# Side-chain substitutions in a nanobody against a HEAT repeat protein

The target was a HEAT repeat domain-containing protein from Cupriavidus.

Target sequence: MTMKYQDIMEIPKSQVDLALGSNLPETVANACLSIAHFEKDWKWVLERLCGVANDVSQLSSLRNLAVTCIGHVVRTNPTANTDIMRHILEQFANDPKISGAASDALDDLKIFGGRIDADNG

Starting nanobody, numbered sequentially along the chain: QVQLQESGGGLVQAGGSLRLSCAASGRTASNLNVGWFRQAPGKEREFVTAIGYLFGTTNYADSVKGRFTISRDNAKNTAYLQMNSLKPEDTAVYYCAGSGTTPRLSPEIAKYWGQGTQVTVSS

Predicted complex (target, then binder):
């Protein structure tokens, strides 16, 4: 028996939006991880991760996971390192429930060099 | 918590135009993906259009492409639906709907709903 060391269960793109609206925390968490790691359209991904992070009615652990996933997507997709993403992460850093994850993501933006995409906004 | 309130419905002649507004209020209203659904008598509620808060990405049902335009004014937390070249089959109650978690709206995914505004297009 050969085991792979990836704990992320990829879900089909067509199922993601329903999963993100689930009442089951593990379903939401897996959807965040799945899109951050397997989906190539980073705008599509960031729209959804930001949606989870912005949902103040959501568990703080899931909101923090979403922000951590945003950091991953921006780190692995340099064109996503935009003024729009910096501003949203700064808003998240002002929310005590998610500020740690947001500060980590902002540090990633600084480390990997800012690209200002004038056409993105 | 977010509350949505539609306005701008009414009676209009075929070929005419109407603009609906959806005002969002609440702490995260500026970060809300907003869209419109409609329901004609005896029919299921159907998706019309949506706009995402982050990148302003728009989606339209095929039946309204080219005639309807969604936009938003983030300063007012308000989304607008401009409806041109209206047809009698556009007659429906139009509902504003929103989701904080995903820009893809469906009746199952939308968390916030307005009360609806009637649009009637006469022949």
């Amino acid at each position: 028996m050969t085991m792979k060391y990836q704990d992320i269960m990829e879900i089909p793109k067509s199922q993601v939006d329903l999963a993100l609206g689930s009442n089951l925390p593990e379903t939401v968490a897996n959807a965040c991880l799945s899109i951050a790691h397997f989906e190539k359209d980073w705008k599509w991904v960031l729209e959804r991760l930001c949606g989870v992070a912005n949902d103040v009615s959501q568990l703080s652990s899931l909101r923090n996971l979403a922000v951590t996933c945003i950091g991953h997507v921006v780190r692995t997709n340099p064109t996503a390192n935009t003024d729009i993403m910096r501003h949203i992460l700064e808003q998240f850093a002002n929310d005590p429930k998610i500020s740690g994850a947001a500060s980590d993501a902002l540090d990633d933006l600084k480390i990997f060099g800012g690209r200002i995409d004038a056409d993105n906004g | 918590q977010v509350q949505l309130q539609e306005s701008g419905g009414g009676l209009v002649q075929a070929g005419g135009s109407l603009r609906l507004s959806c005002a969002a209020s609440g702490r995260t209203a500026s970060n809300l993906n907003v869209g419109w659904f409609r329901q004609a008598p005896g029919k299921e509620r159907e998706f019309v259009t949506a706009i995402g808060y982050l990148f302003g990405t728009t989606n339209y049902a095929d039946s309204v492409k080219g005639r309807f335009t969604i936009s938003r004014d983030n300063a007012k937390n308000t989304a607008y639906l401009q409806m041109n070249s209206l047809k009698p089959e556009d007659t429906a109650v139009y509902y504003c709907a929103g989701s904080g978690t995903t820009p893809r709206l469906s009746p199952e995914i939308a968390k916030y709903w307005g009360q609806g505004t009637q649009v009637t297009v006469s022949s």

All structures and binding effects here are model predictions, and experiments might show something different.

## CDR2 and CDR1 along the target's helices

Round 1 made the substitution L54N in the binder's CDR2. Its predicted effect on binding, judged against the starting design, was a reduction. The leucine had rested against the target's L46, E47, C50 and I84, a largely nonpolar patch, while the variant could not be placed reliably. An amide probably suited that patch poorly, since burying it costs hydrogen bonds to water. The starting design remained the current lead.

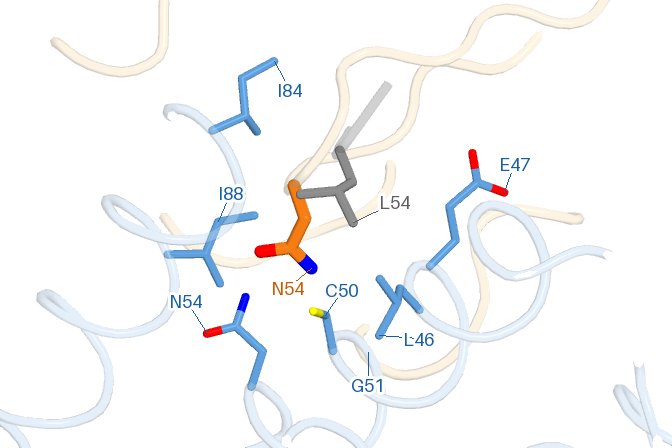
L54N near the target's L46, E47, C50 and I84, with the old side chain gray, the new one orange and target residues blue. Dashes in these pictures mark polar contacts in a single prediction; the discussion ignores those that don't recur across predictions.

Round 2 tested the neighboring F55V, and the computed effect on binding was strongly detrimental. The phenylalanine had lain against the target's K43, E47 and I84; with valine, the binding arrangement became uncertain. Lysine and glutamate have hydrocarbon stems that a ring can cover, and valine, though hydrophobic, was probably too short to span them. F55 stayed.

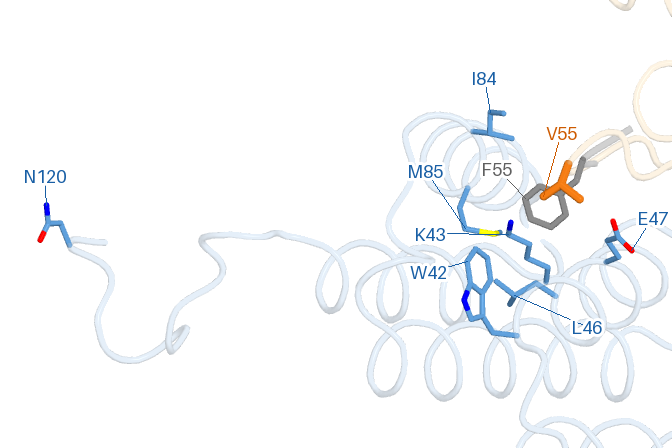
F55V with the target's W42, K43, L46, E47 and I84.

Round 3 introduced N31T in CDR1, and this variant was predicted to associate with the target more readily than the current lead. Threonine gave up the asparagine's hydrogen bond to the target's N54 but stayed in contact with that residue. Meanwhile, the binder's F55 gained contact with the target's L46, so a better fit elsewhere may have outweighed the lost bond. N31T was carried forward.

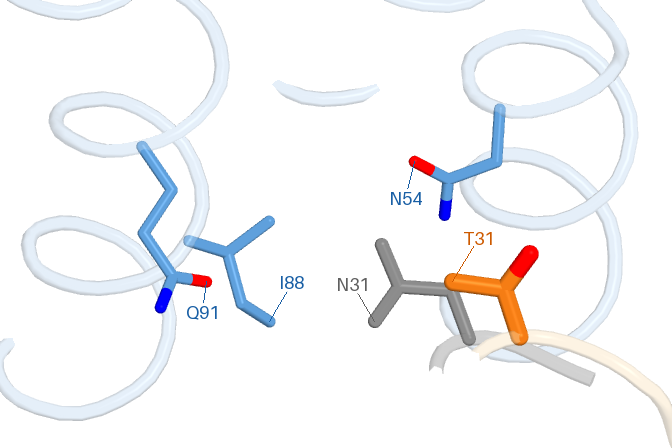
N31T beside the target's N54, I88 and Q91.

Round 4 paired F55R with R104Y in CDR3. The modelled effect on binding, relative to the current lead, was a large reduction. The binder's F55 had covered the target's K43, L46, E47 and I84, whereas its R104 had only grazed D17 and R48. No trustworthy arrangement emerged for the variant. A positive charge beside K43 and nonpolar residues was a plausible liability, but the two substitutions could not be separated. Neither was kept.

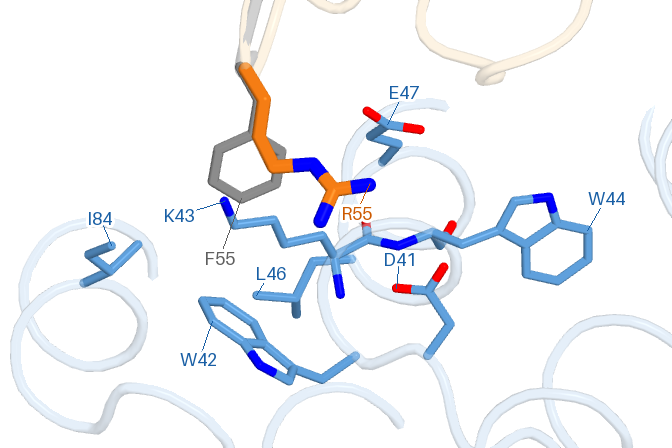
F55R, with the variant laid onto the earlier design's pose, near the target's K43, L46, E47 and I84.

## CDR3 and the charged residues around it

Round 5 combined T101I, T102V and E108G, with a detrimental predicted effect on binding. The binder's T102 had hydrogen-bonded to the target's D17 and R48. Valine, similar in shape but lacking the hydroxyl, merely brushed those residues and L20. The new I101 formed a backbone-to-backbone hydrogen bond with the target's G51, and G108 lost a faint contact with its L18. The missing hydroxyl was a likely cause, though it was not isolated, and all three were dropped.

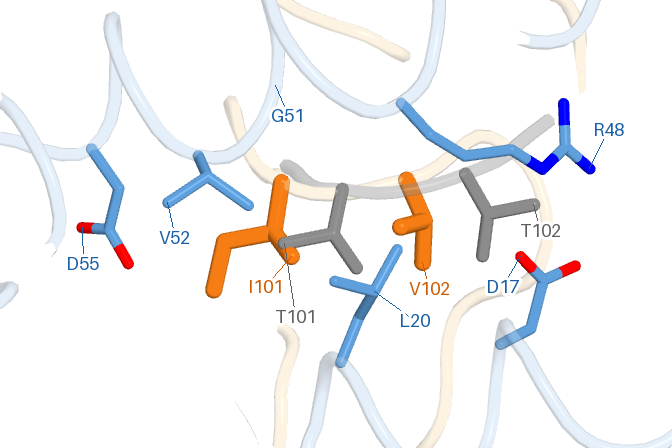
T101I and T102V with the target's D17, L20, R48 and G51.

Round 6 tried R104L alone, and the variant was expected to associate far less readily than the current lead. The arginine had made only marginal contact with the target's D17 and R48, yet the leucine variant had no dependable placement. Those contacts did not explain so large a loss. Perhaps a nonpolar side chain was ill suited to these charged surroundings. R104 stayed.

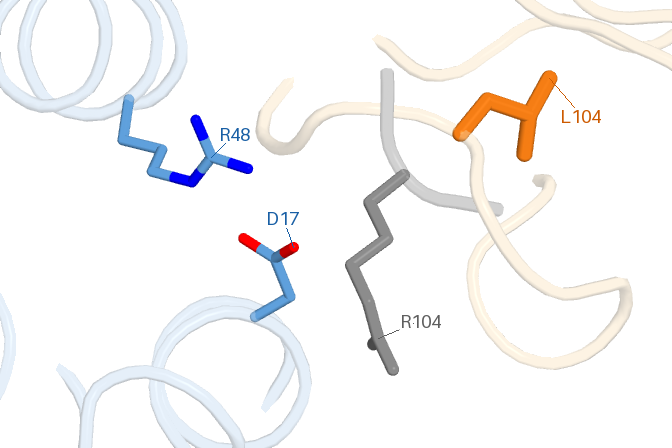
R104L near the target's D17 and R48.

Round 7 made the substitution G100H. Against the current lead, its predicted effect on binding was an improvement. Glycine, having no side chain, had scarcely reached the target's G51, while histidine settled against both G51 and D55. A glycine in a target helix leaves room for a partner's side chain, and the polar ring probably filled that space while remaining compatible with the nearby aspartate. G100H joined N31T in the lead.

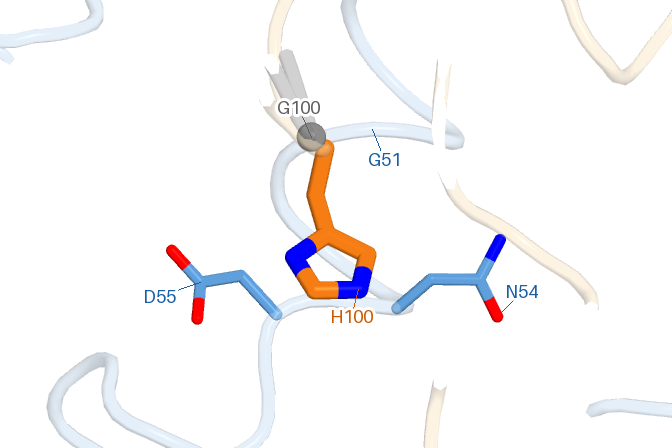
G100H with the target's G51, N54 and D55.

## The CDR2 tip and the surrounding contacts

Round 8 brought together L54K, F55N and H100V, and the computed effect on binding was severely detrimental. In the current lead, the binder's L54 had met the target's L46, E47, C50 and I88, its F55 had met W42, K43, L46, E47 and I84, and its H100 had met G51 and D55. The variant could not be positioned with confidence. Making both CDR2 residues polar probably undermined the hydrophobic contact, though losing histidine may also have mattered. None was retained.

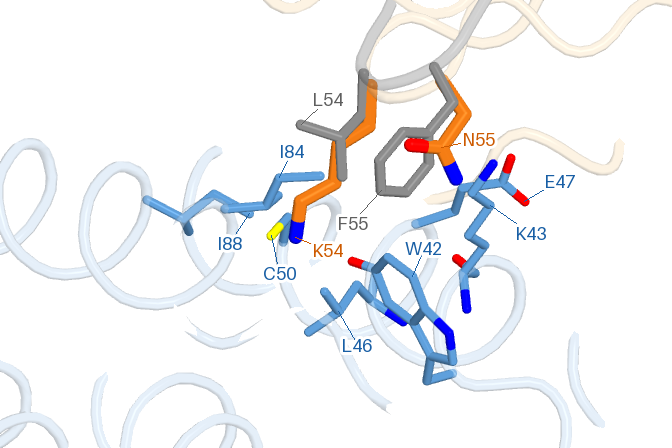
F55N and L54K, with the variant laid onto the earlier design's pose, near the target's K43, L46, E47, C50 and I84.

Round 9 combined F55M, R104Q and E108D, giving a variant predicted to associate much less readily than the current lead. Methionine kept only the target's E47 from the phenylalanine's broad footprint, and the binder's L54 lost contact with the target's L46. The binder's Q104 and D108 remained as peripheral as their predecessors. This suggested that a flexible hydrophobic chain could not replace the flat ring, although position 104 had already proved sensitive and might have contributed. The lead was unchanged.

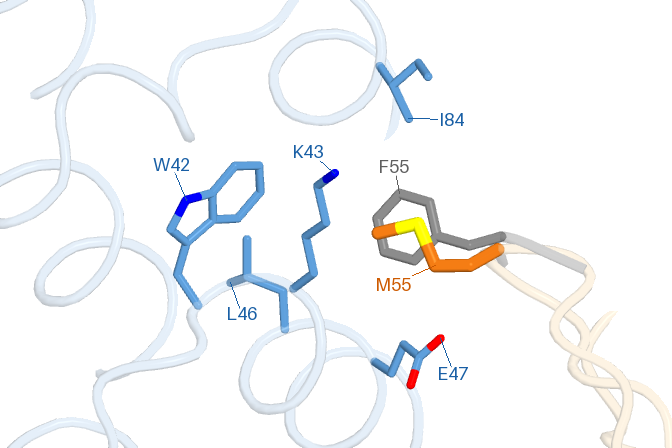
F55M with the target's W42, K43, L46, E47 and I84.

Round 10 tested I109V in CDR3. Its modelled effect on binding, compared with the current lead, was neutral. Isoleucine had leaned against the target's D17, while valine, one carbon smaller, only skimmed D17 and L18. That extra contact with a charged residue apparently contributed little. The lead kept I109.

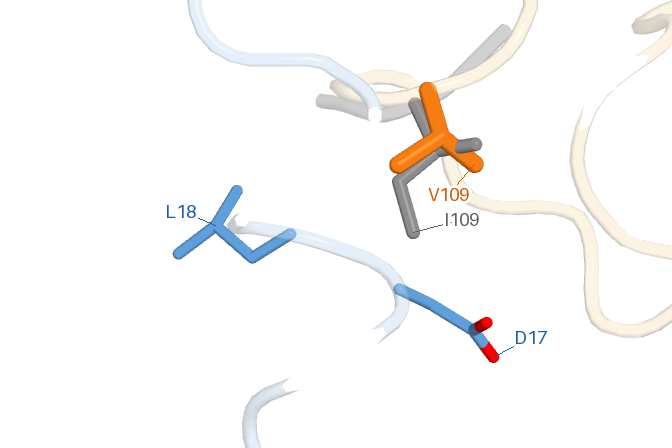
I109V beside the target's D17 and L18.

Round 11 tried Y53K in CDR2, and the predicted effect on binding was neutral. The tyrosine's hydrogen bond to the target's N54 disappeared, and lysine found no stable partner. The binder's T57 also lost its hydrogen bond to the target's E47. However, the binder's R27 gained contact with the target's V56, and its T101 with G51 and V52, so gains and losses may have cancelled. Y53K was not adopted.

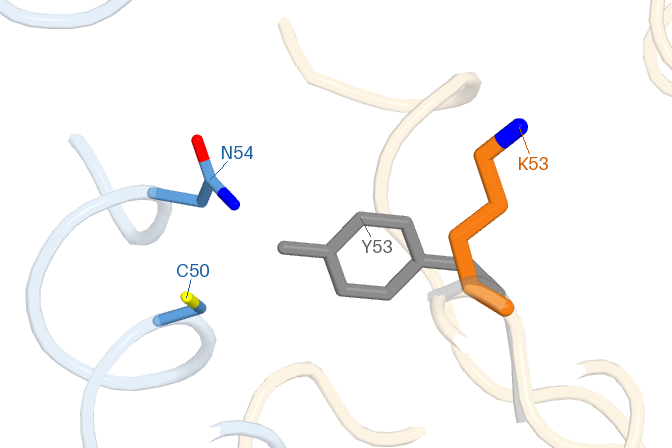
Y53K near the target's C50 and N54.

Round 12 made S106T in CDR3, and the variant was expected to associate about as readily as the current lead. Neither serine nor threonine made lasting contact with the target, so the added methyl group presumably had little to act on. S106 stayed.

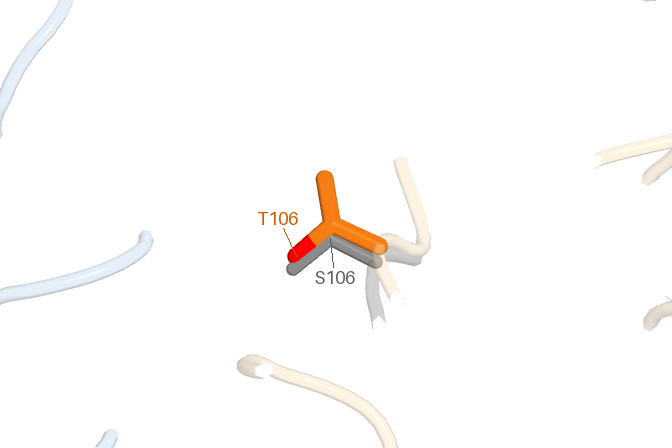
S106T, with no target residue close enough to be drawn.

## The target's D17, R48 and V56 and the loops facing them

Round 13 combined R104D, P107L and I109V. The computed effect on binding, judged against the current lead, was an improvement. Where arginine had hardly engaged the target, aspartate formed a salt bridge with its R48, despite lying close to the like-charged D17. The binder's V109 rested against the target's D17, and position 107 made no persistent contact before or after.

Because I109V alone had been neutral, the salt bridge was an attractive explanation, and one that leucine, glutamine and tyrosine at 104 could not have offered. Still, replacing proline might have altered the loop, so R104D could not take sole credit. All three were carried forward.

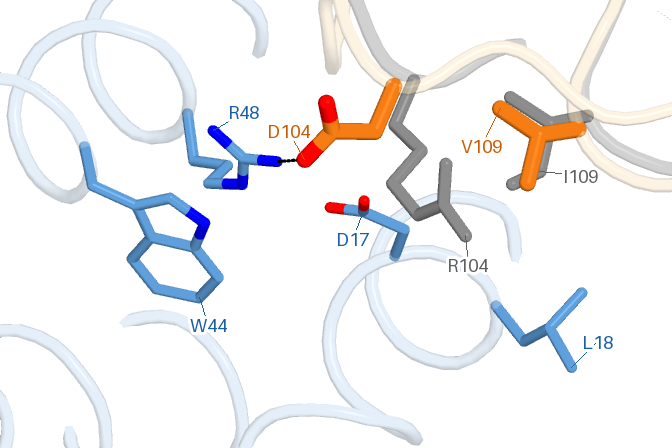
R104D and I109V with the target's D17, L18, W44 and R48.

Round 14 paired T31I with F55Y, and the predicted effect on binding was strongly detrimental. Isoleucine preserved the contact with the target's N54. Tyrosine retained the target's K43 and E47 but lost W42, L46 and I84, and the binder's T28 lost contact with the target's V56. The added hydroxyl may have kept the ring from seating against the nonpolar residues, though a contribution from T31I could not be excluded. Both were discarded.

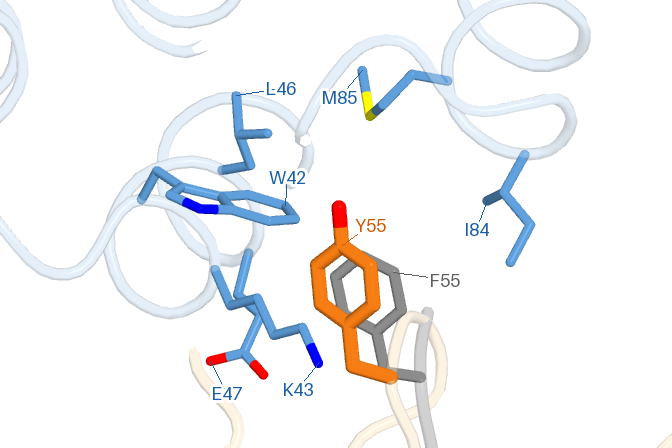
F55Y with the target's W42, K43, L46, E47 and I84.

Round 15 introduced T28G in CDR1 and S99V in CDR3, and the variant was predicted to associate more readily than the current lead. Glycine kept only a trace of the threonine's contact with the target's V56, and position 99 had no sustained target contact in either form. Elsewhere, the binder's T101 gained contact with the target's L20 and its T102 fitted against R48, while its Y53 lost the hydrogen bond to N54. The substituted residues' own contacts did not explain the gain, which may have come from a shift in the loops. Both were kept.

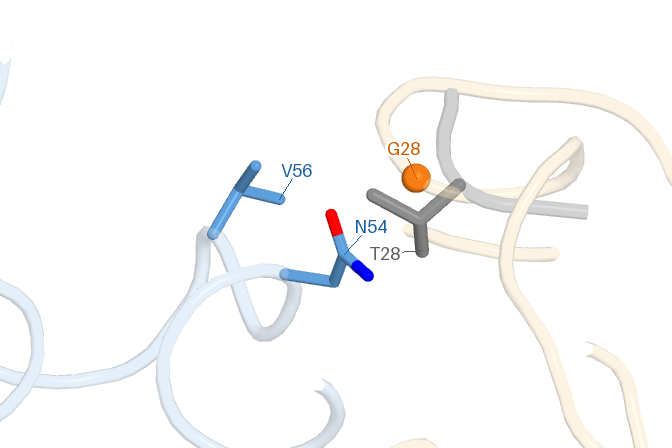
T28G near the target's N54 and V56.

Round 16 tested T102S. Its modelled effect on binding, relative to the current lead, was neutral. Serine preserved the hydrogen bonds to the target's D17 and R48 and still sat against D17, losing only the close fit against R48. Together with the valine variant in round 5, this suggested that the hydroxyl mattered more than the methyl group. T102 stayed.

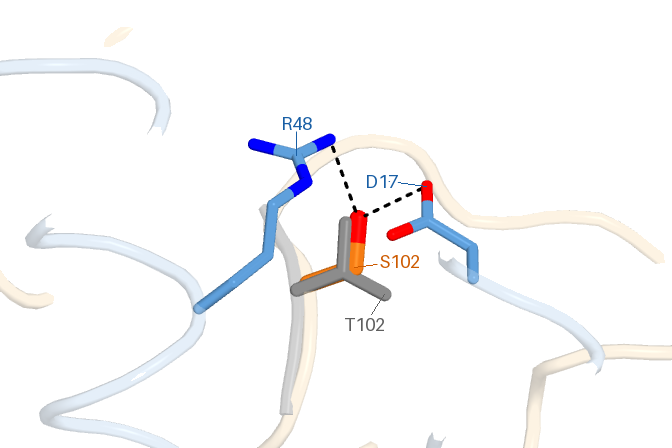
T102S with the target's D17 and R48.

## The interface as a whole

The best design was the lead from round 15, carrying T28G, N31T, S99V, G100H, R104D, P107L and I109V. It was predicted to bind far better than the starting nanobody, with a confidently modelled interface.

Final sequence: QVQLQESGGGLVQAGGSLRLSCAASGRGASTLNVGWFRQAPGKEREFVTAIGYLFGTTNYADSVKGRFTISRDNAKNTAYLQMNSLKPEDTAVYYCAGVHTTPDLSLEVAKYWGQGTQVTVSS

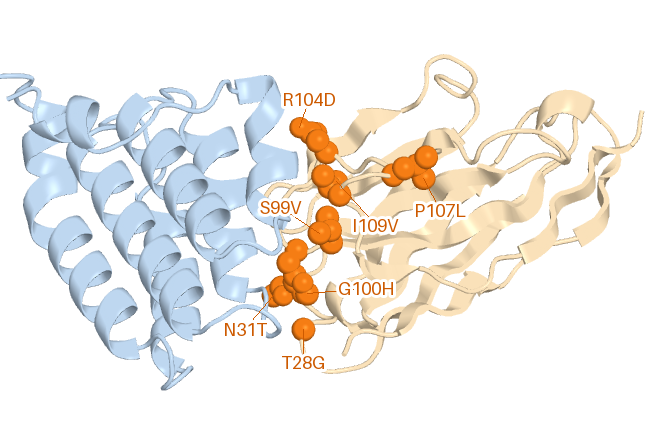
The whole final complex, with the target pale blue, the binder pale orange and side chains that differ from the start shown as orange spheres.

The predictions favored a hydrophobic anchor in CDR2, with the binder's L54 against the target's L46, C50 and I88, and its F55 across K43, L46, E47 and I84. In CDR3 they favored histidine at 100 over the target's G51 and D55, and a small hydroxyl-bearing residue at 102 to bond with D17 and R48. Aspartate at 104, paired with the target's R48, was favored too, though only tested in combination.

Around this core, threonine at binder position 31 was preferred to asparagine beside the target's N54. The binder's T57 hydrogen-bonded to the target's E47, and its K111 formed a salt bridge with D55, but neither was varied. Binder positions 53, 106 and 109 tolerated the replacements tried.

The predictions argued against polar residues at binder position 54, leucine at 104 and, less certainly, removing the hydroxyl at 102. Above all, they favored keeping F55: every variant that replaced it fared far worse, although only valine was tested alone.